Designing a minibinder against a COG4315 family lipoprotein

The target was a COG4315 family predicted lipoprotein from Actinomycetes, possibly a single domain of the full protein. All structures and binding effects described here came from computation rather than experiment.

Target sequence: MKLTDELVGKSLPRMGKVVTDQDGWVLYRFDKDTANPPQSNCVGKCADVWPPALTDGNPQLQGVSDDKVGTVTRQDGTRQITIGGWPVYRYIGDKKPGQWKGQGVGGTWFVVDPNGKKNLTCLPTGTPKPVAPPAAGDSGSSGGGSDYSY

Starting binder sequence: ESFQEQMQRLAARDPAAYDRYQFAQQQAMLQAVKSGRSDEQLDAEMFRLAEEYAREQGLSETERRYLQAQVEFVLELWNA

Predicted structure:
Amino acid sequence: MKLTDELVGKSLPRMGKVVTDQDGWVLYRFDKDTANPPQSNCVGKCADVWPPALTDGNPQLQGVSDDKVGTVTRQDGTRQITIGGWPVYRYIGDKKPGQWKGQGVGGTWFVVDPNGKKNLTCLPTGTPKPVAPPAAGDSGSSGGGSDYSY
Amino acid sequence: ESFQEQMQRLAARDPAAYDRYQFAQQQAMLQAVKSGRSDEQLDAEMFRLAEEYAREQGLSETERRYLQAQVEFVLELWNA
């Protein structure tokens, strides 16, 4: 499994404050984890979709304060990076660095900012209107044109 | 109440059932990556899982709308 050697706090268009690994992959936190004390509850198949950001030492830091960064030992003995006590993860749905396609998944997965807080931008807002689900997939039109924004 | 707060309420309604629903969705995503399943097949499966969850949990029309909108949001990002 690939190790996370660096954490980079940065701003992305629309999304704002994020943390990436050394290769630019956006990191996420999971609401069913805990931060104080740190505990990762994404195990098994969950970790296949959300690979934990693992370390064998101390990652290099850019734009993330060292007092925010720690580790938690997973059930399998590997060490996972925490930010603000929250275990952090990659997402297999991100196909290129800089993507944040895991934002809001299940209502429990969110991009993490450099302080370990949830980034709550680019989520649906307002009351949803009746939806005709795309059985064949939408044509990829941006903006959606609904009562909520991305 | 925000969309996110509504989703948190849905998840807290029956946390064990919601966890199984989430894992079924996650497994569908994994299969799509591993098997080369078409985007149309994944979209259909994700909505099927949401409708099944809504039926099993007896969700209100409003709760179903939030759940469906959540799936639509996730798939829009996935397919982008």

The starting design was a helical minibinder of 80 residues that met the target with helices 1, 2 and 4. On helix 1, F3 lay against target P124 and P128, and Q4 against target F110. On helix 2, Y18 hydrogen-bonded to the backbone of target G106, D19 formed a salt bridge with target K32, and Q22 hydrogen-bonded to target T108. Further along, Q26 and L30 rested near target V49.

Helix 4 followed the target's loops. Binder R65, Y66 and A69 gathered around target P128, Q70 bonded to the backbone of target G104, and F73 covered target C122, L123 and P124. Binder V74 met target V105, while L77, W78 and the terminal A80 lay by target Y91, G93, W100 and K101. This design served as the first lead, and each candidate was made from, and compared with, the current lead.

Candidate 1 carried L77Q+A80Y at the binder's C-terminal end. L77 had rested against target W100 and K101, and both old residues made backbone hydrogen bonds to K101. The pair was predicted to be strongly deleterious. Y80 kept its backbone bond, but Q77 lost its own and only grazed W100 and K101. A polar amide may cover those side chains less well than leucine, although neither change was tested alone.

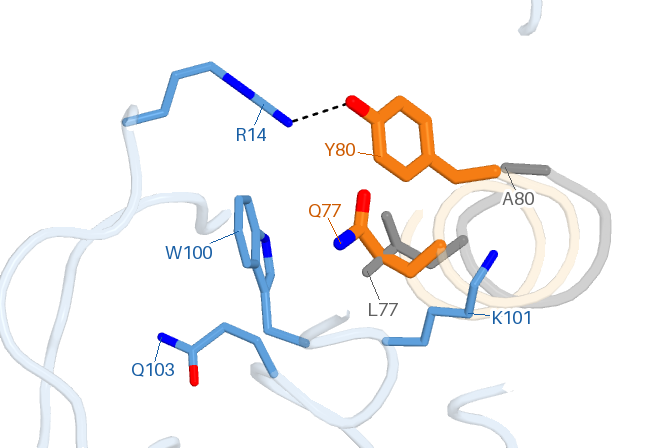
L77Q+A80Y near target W100 and K101, with old side chains in gray, new ones in orange and target residues in blue. Only one of the repeated predictions is pictured each time, with dashes for its possible hydrogen bonds; a bond that most other predictions lack is treated as absent in the text.

Candidate 2 combined E72M+F73D on helix 4. E72 had only brushed target Y148, whereas F73 covered target C122, L123 and P124. Predicted binding was greatly reduced, and the binder could not be placed reliably. Putting a carboxylate against a nonpolar patch is the likelier cause, since burying a charge is costly, but M72 may have contributed.

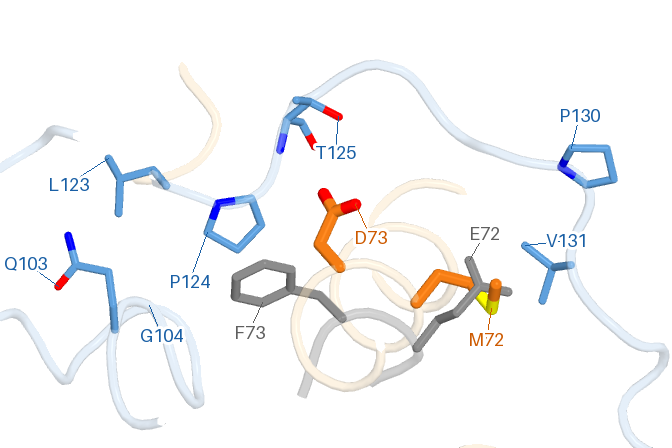
E72M+F73D with target L123, P124, T125 and V131.

Candidate 3 made the change M29A on helix 2, where the methionine had lightly touched target Y91. It was predicted to impair binding severely. No trustworthy binding geometry emerged, and so faint a contact does not explain so large an effect. The methionine may have helped support the binder's own helices.

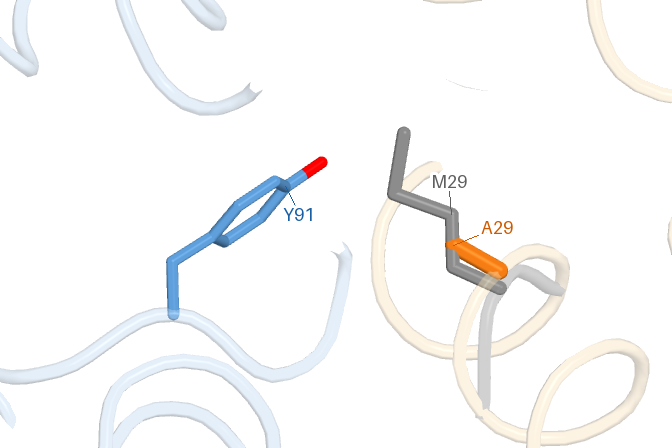
M29A beside target Y91, with the variant laid onto the earlier design's pose.

Candidate 4 introduced Q22G, replacing the helix 2 glutamine that hydrogen-bonded to target T108. The change was predicted to be harmful. G22 made no lasting contact, although binder Q68 now reached target V131. Glycine both removes the side chain and tends to destabilize a helix, and either could account for the result.

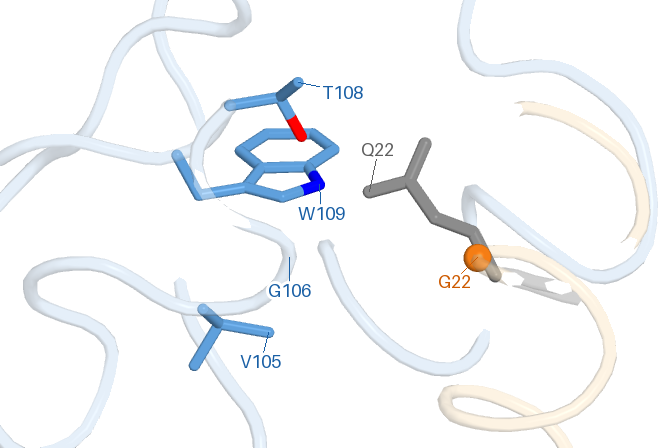
Q22G near target G106, T108 and W109.

Candidate 5 tested Y66T on helix 4, where the tyrosine had lain against target P128. Predicted binding was essentially unchanged, and the lead stayed as it was. T66 only skimmed the proline, and binder Q22 traded its bond to target T108 for contact with target G106. Apparently neither a ring at position 66 nor that hydrogen bond was indispensable.

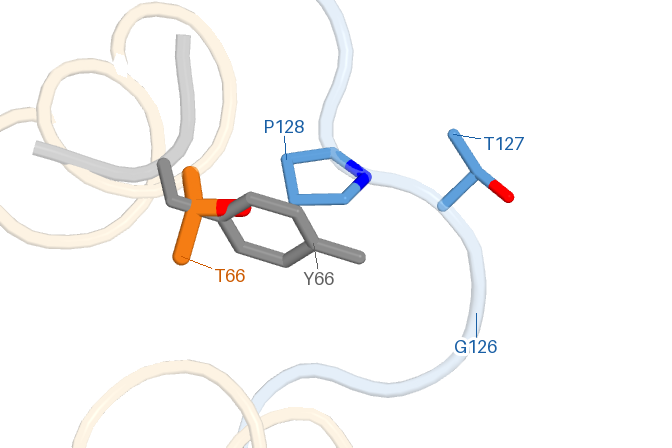
Y66T beside target G126, T127 and P128.

Candidate 6 carried E40A on helix 3, at a position with no persistent target contact. This was predicted to be neutral and was not kept. The alanine also stayed clear of the target, so the acidic side chain probably contributed little to the interface.

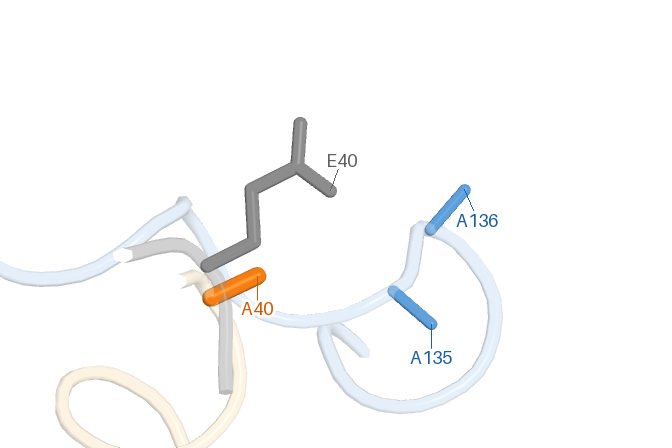
E40A with target A135 and A136.

Candidate 7 made the change V74S on helix 4, where the valine had pressed against target V105. It was predicted to improve binding and became the current lead. S74 sat lightly over target G104, V105 and G106, and binder F3 gained contact with target T125. A glycine-rich loop exposes much of its backbone, so a small polar residue may suit it better than a branched hydrophobic one.

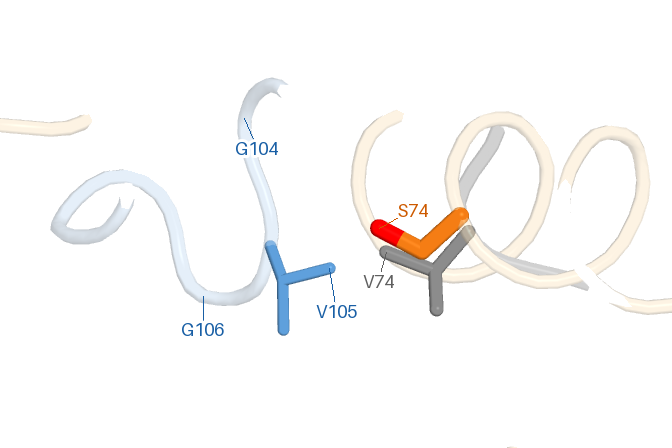
V74S facing target G104, V105 and G106.

Candidate 8 introduced Q70D one helical turn away. Q70 had hydrogen-bonded to the backbone of target G104 and lain against target G106. The change was predicted to be highly deleterious. D70 bonded instead to the backbone of target G106 and G107, and binder F3 lost target T125. Aspartate is shorter, charged and unable to donate a hydrogen bond, so its new bonds may not have repaid the loss of the old one and the cost of shedding water.

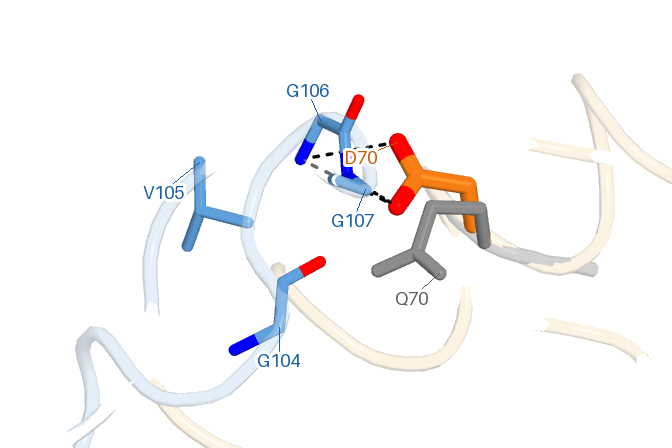
Q70D along the target loop from G104 to G107.

Candidate 9 tested Q4L on helix 1. In the current lead, Q4 leaned on target L123. Predicted binding was sharply reduced. L4 met target F110 instead, binder F3 lost target T125 and P128, and binder Q22 lost its bond to target T108, although binder L77 regained a backbone bond to target K101. The leucine may have found its hydrophobic partner at the expense of the neighboring phenylalanine's fit.

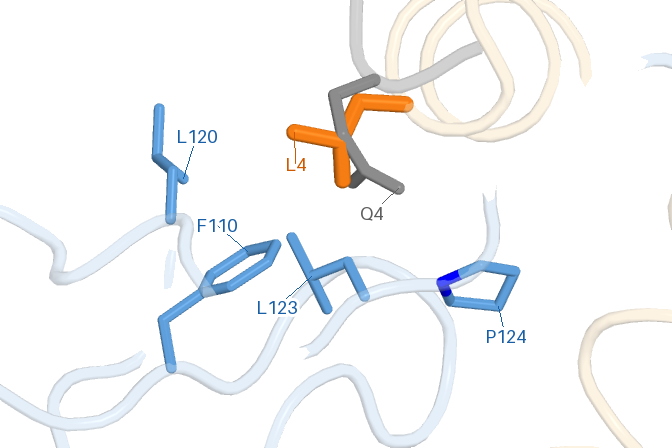
Q4L among target F110, L120, L123 and P124.

Candidate 10 carried Y66F, removing only the hydroxyl from the ring that lay against target P128. This was predicted to be very harmful. F66 still touched the proline, but on binder helix 2, Q22 lost its bond to target T108 and Q26 lost target C46, while V33 picked up target I92. The local contacts do not explain the result. Tyrosine and the tolerated threonine both carry a hydroxyl, so some polarity may matter here.

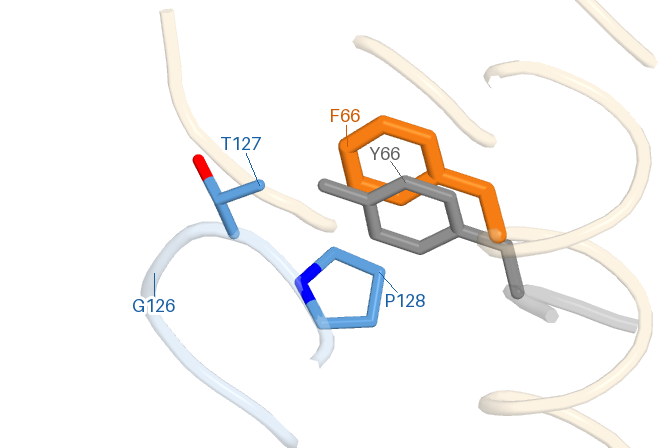
Y66F next to target G126, T127 and P128.

Candidate 11 made the change W78E near the end of helix 4, where the tryptophan had rested on target Y91 and G93. The model predicted that it would greatly impair binding. The binder shifted, leaving E78 in marginal contact with target W100 and K101. Binder M29 moved against target I92 and G93, while binder F3, Q22 and Q26 each lost a contact. The broad indole probably helped seat the binder in a way that a charged side chain could not.

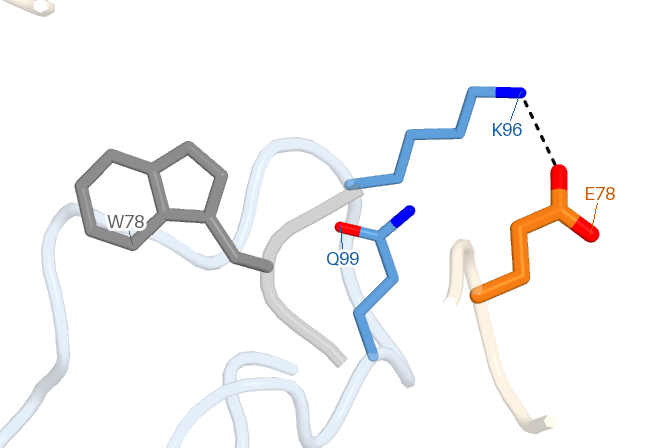
W78E near target K96 and Q99, with the old binder laid onto the new pose.

Candidate 12 combined M29I+S74Y. M29 had been in light contact with target V49 and Y91, and S74 with the target loop from G104 to G106. Together the changes were predicted to be strongly deleterious, and no dependable pose was found. Tyrosine may have crowded a site where serine had outperformed valine. However, position 29 had already proved sensitive, so either change could be responsible.

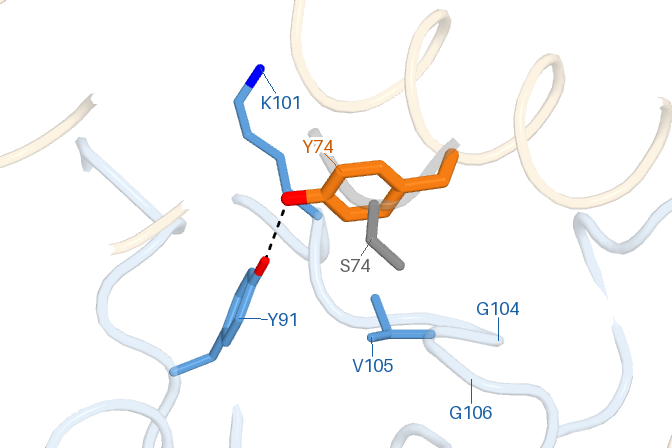
S74Y with target Y91, K101, G104, V105 and G106.

Candidate 13 introduced E72R, reversing the charge of a helix 4 residue that had no consistent target contact in the current lead. The change was predicted to be beneficial, and this candidate took over as lead. R72 made no consistent contact either, so the contacts leave the gain unexplained. Longer-range electrostatics or an effect within the binder is possible.

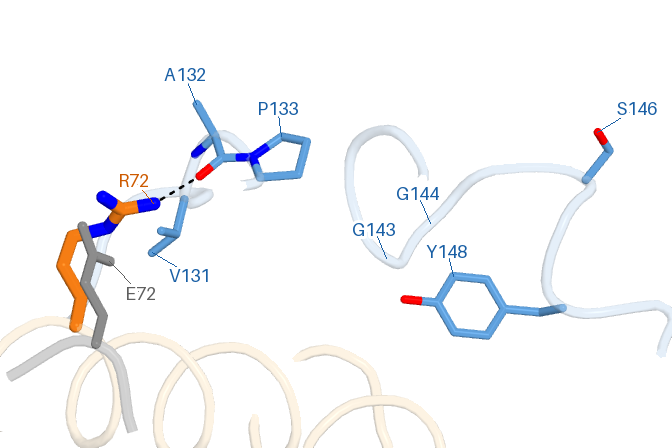
E72R with target V131, P133, S146 and Y148.

Candidate 14 tested F73H, at the ring covering target C122, L123 and P124. Predicted binding was reduced. H73 kept P124 and hydrogen-bonded to the backbone of target Q103, but no longer met C122 or L123. The binder shifted, with Q70 gaining target G106 and L30 losing target K45. Taken with the aspartate in candidate 2, this suggests that the patch prefers nonpolar cover to an added polar group.

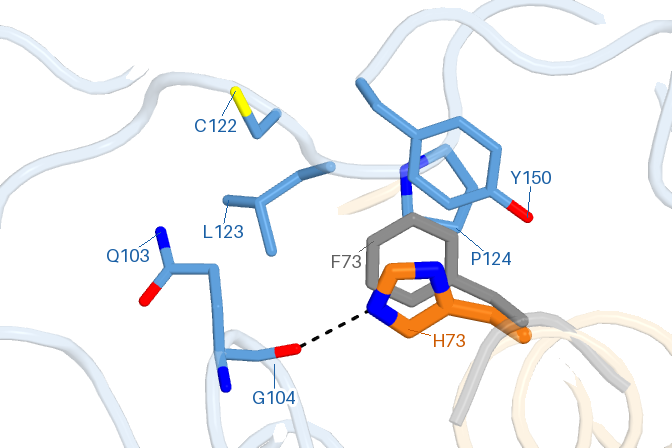
F73H near target Q103, C122, L123 and P124.

Candidate 15 carried Y66M, exchanging the ring beside target P128 for a flexible nonpolar chain. It was predicted to impair binding. M66 maintained contact with the proline, but binder R65 no longer reached it. Both replacements lacking a hydroxyl had thus fared worse while still touching P128. That fits a preference for some polarity, although no hydrogen bond from position 66 to the target was seen.

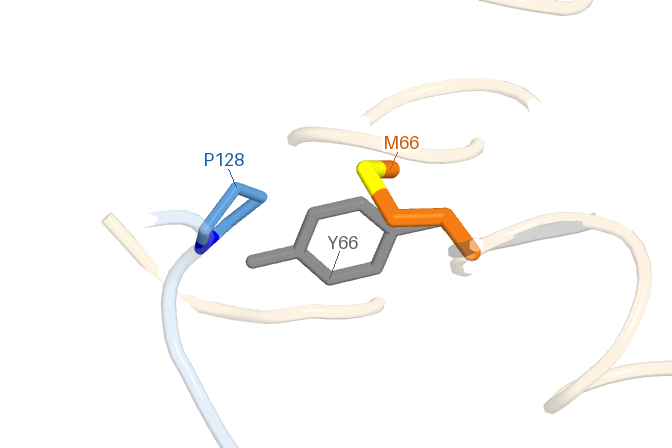
Y66M beside target P128, with the old binder laid onto the new pose.

Candidate 16 paired Y18R+F23I on helix 2. Y18 had hydrogen-bonded to the backbone of target G106, and F23 had lain along target K45. Predicted binding was much reduced. R18 preserved the bond to G106, whereas I23 fell out of regular contact. Losing the ring against the lysine's carbon chain may have mattered, as may the new charge at position 18, and the two cannot be separated.

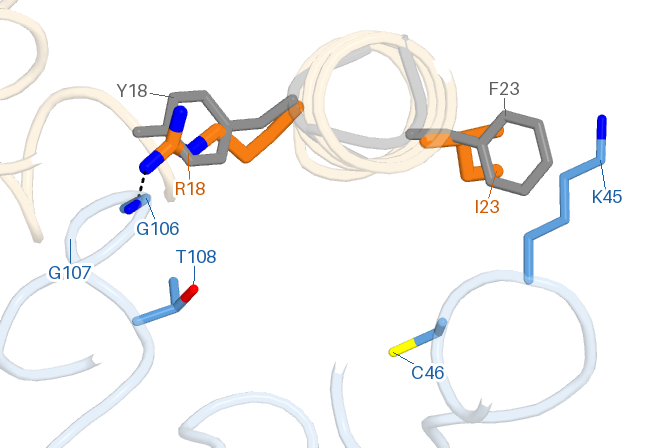
Y18R+F23I with target K45, C46, G106 and T108.

Candidate 17 combined Q26Y+R65A. Q26 on helix 2 had touched target C46 and V49, and R65 on helix 4 had touched target P128 and P130. The pair was predicted to be helpful, and both changes entered the current lead. Y26 spread across target K45, C46, V49 and W50 and hydrogen-bonded to target W109, while A65 retained only P128. Binder M29 also settled against target Y91, and binder Q70 against target G106. Tyrosine plausibly suits this largely nonpolar site with a polar partner at its edge, but its share of the gain was not isolated.

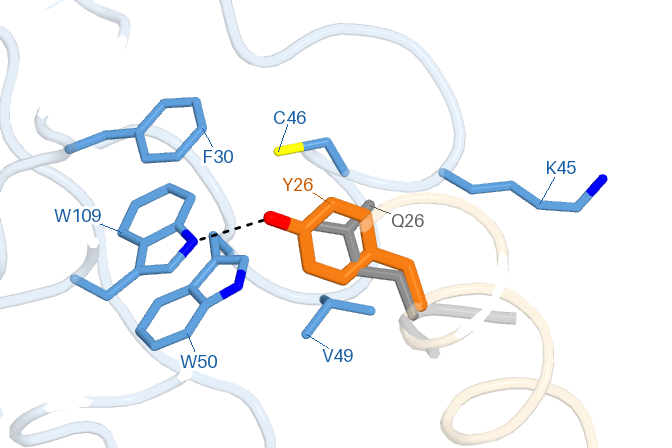
Q26Y among target K45, C46, V49, W50 and W109.

Candidate 18 made the changes Q22H+Y26V. Q22 had bonded to target T108, while Y26 contacted target K45, C46, V49 and W50 and bonded to target W109. The combination was predicted to be deleterious. H22 lay against target F30 and W109 and took over the bond to W109, but V26 fell short of W50. Binder M29 lost target Y91, and binder Q70 lost target G106. Valine probably filled the site less completely, though the histidine may share the cost.

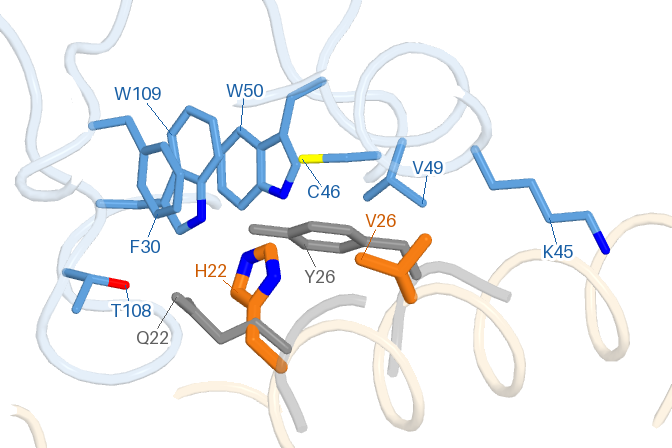
Q22H+Y26V with target F30, V49, W50, T108 and W109.

Candidate 19 introduced A11R on helix 1, where the alanine had just reached target T108. It was predicted to be harmless but offered no clear gain, so it was not kept. R11 made fuller contact with T108, while binder M7 lost target G107. The two effects may have roughly cancelled.

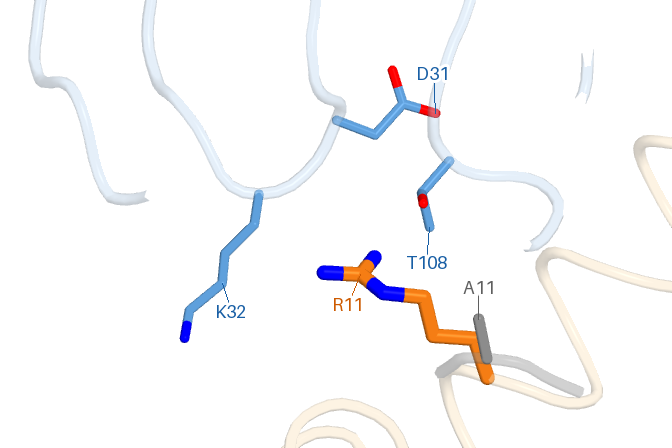
A11R near target D31, K32 and T108.

The best design overall was candidate 17, which carried Q26Y+R65A+E72R+V74S relative to the start. Its predicted binding was greatly improved over the starting design, and its interface was modelled with confidence.

Final binder sequence: ESFQEQMQRLAARDPAAYDRYQFAQYQAMLQAVKSGRSDEQLDAEMFRLAEEYAREQGLSETERAYLQAQVRFSLELWNA

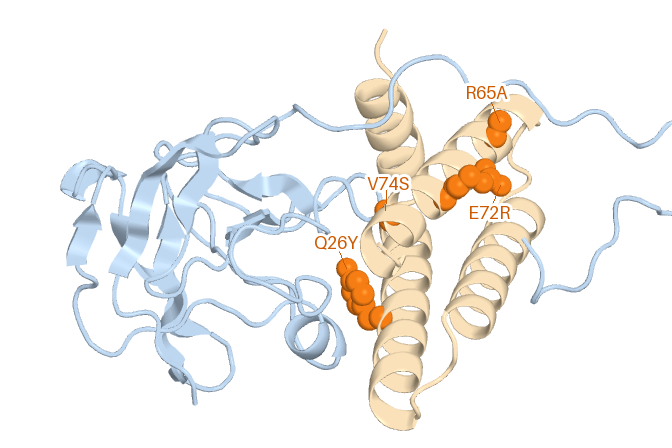
The final complex, with the target in pale blue, the binder in pale orange and the side chains that differ from the start as orange spheres.

For this target, the predictions favor an interface carried by binder helices 2 and 4, with support from helix 1. Large aromatic side chains suit the nonpolar patches: binder F73 over target L123 and P124, and binder W78 over target Y91, I92 and G93. Binder Y26 beside target V49, W50 and W109 probably belongs with them, although it arrived together with A65. Methionine is favored at binder position 29. Y18, F23 and L77 are also worth retaining, on the weaker evidence of paired changes.

Around the target loop from G104 to T108, the predictions favor neutral polar binder residues: glutamine at 22 and 70, and a small serine at 74. They also prefer glutamine to leucine at binder position 4, tyrosine or threonine to phenylalanine or methionine at 66, and arginine to glutamate at 72, the last two for reasons the contacts do not reveal. Binder positions 11 and 40 tolerated the changes tried. The predictions argue against acidic side chains at binder positions 70 and 78 and probably 73, against histidine at 73, glycine at 22 and alanine at 29, and probably against bulk at 74.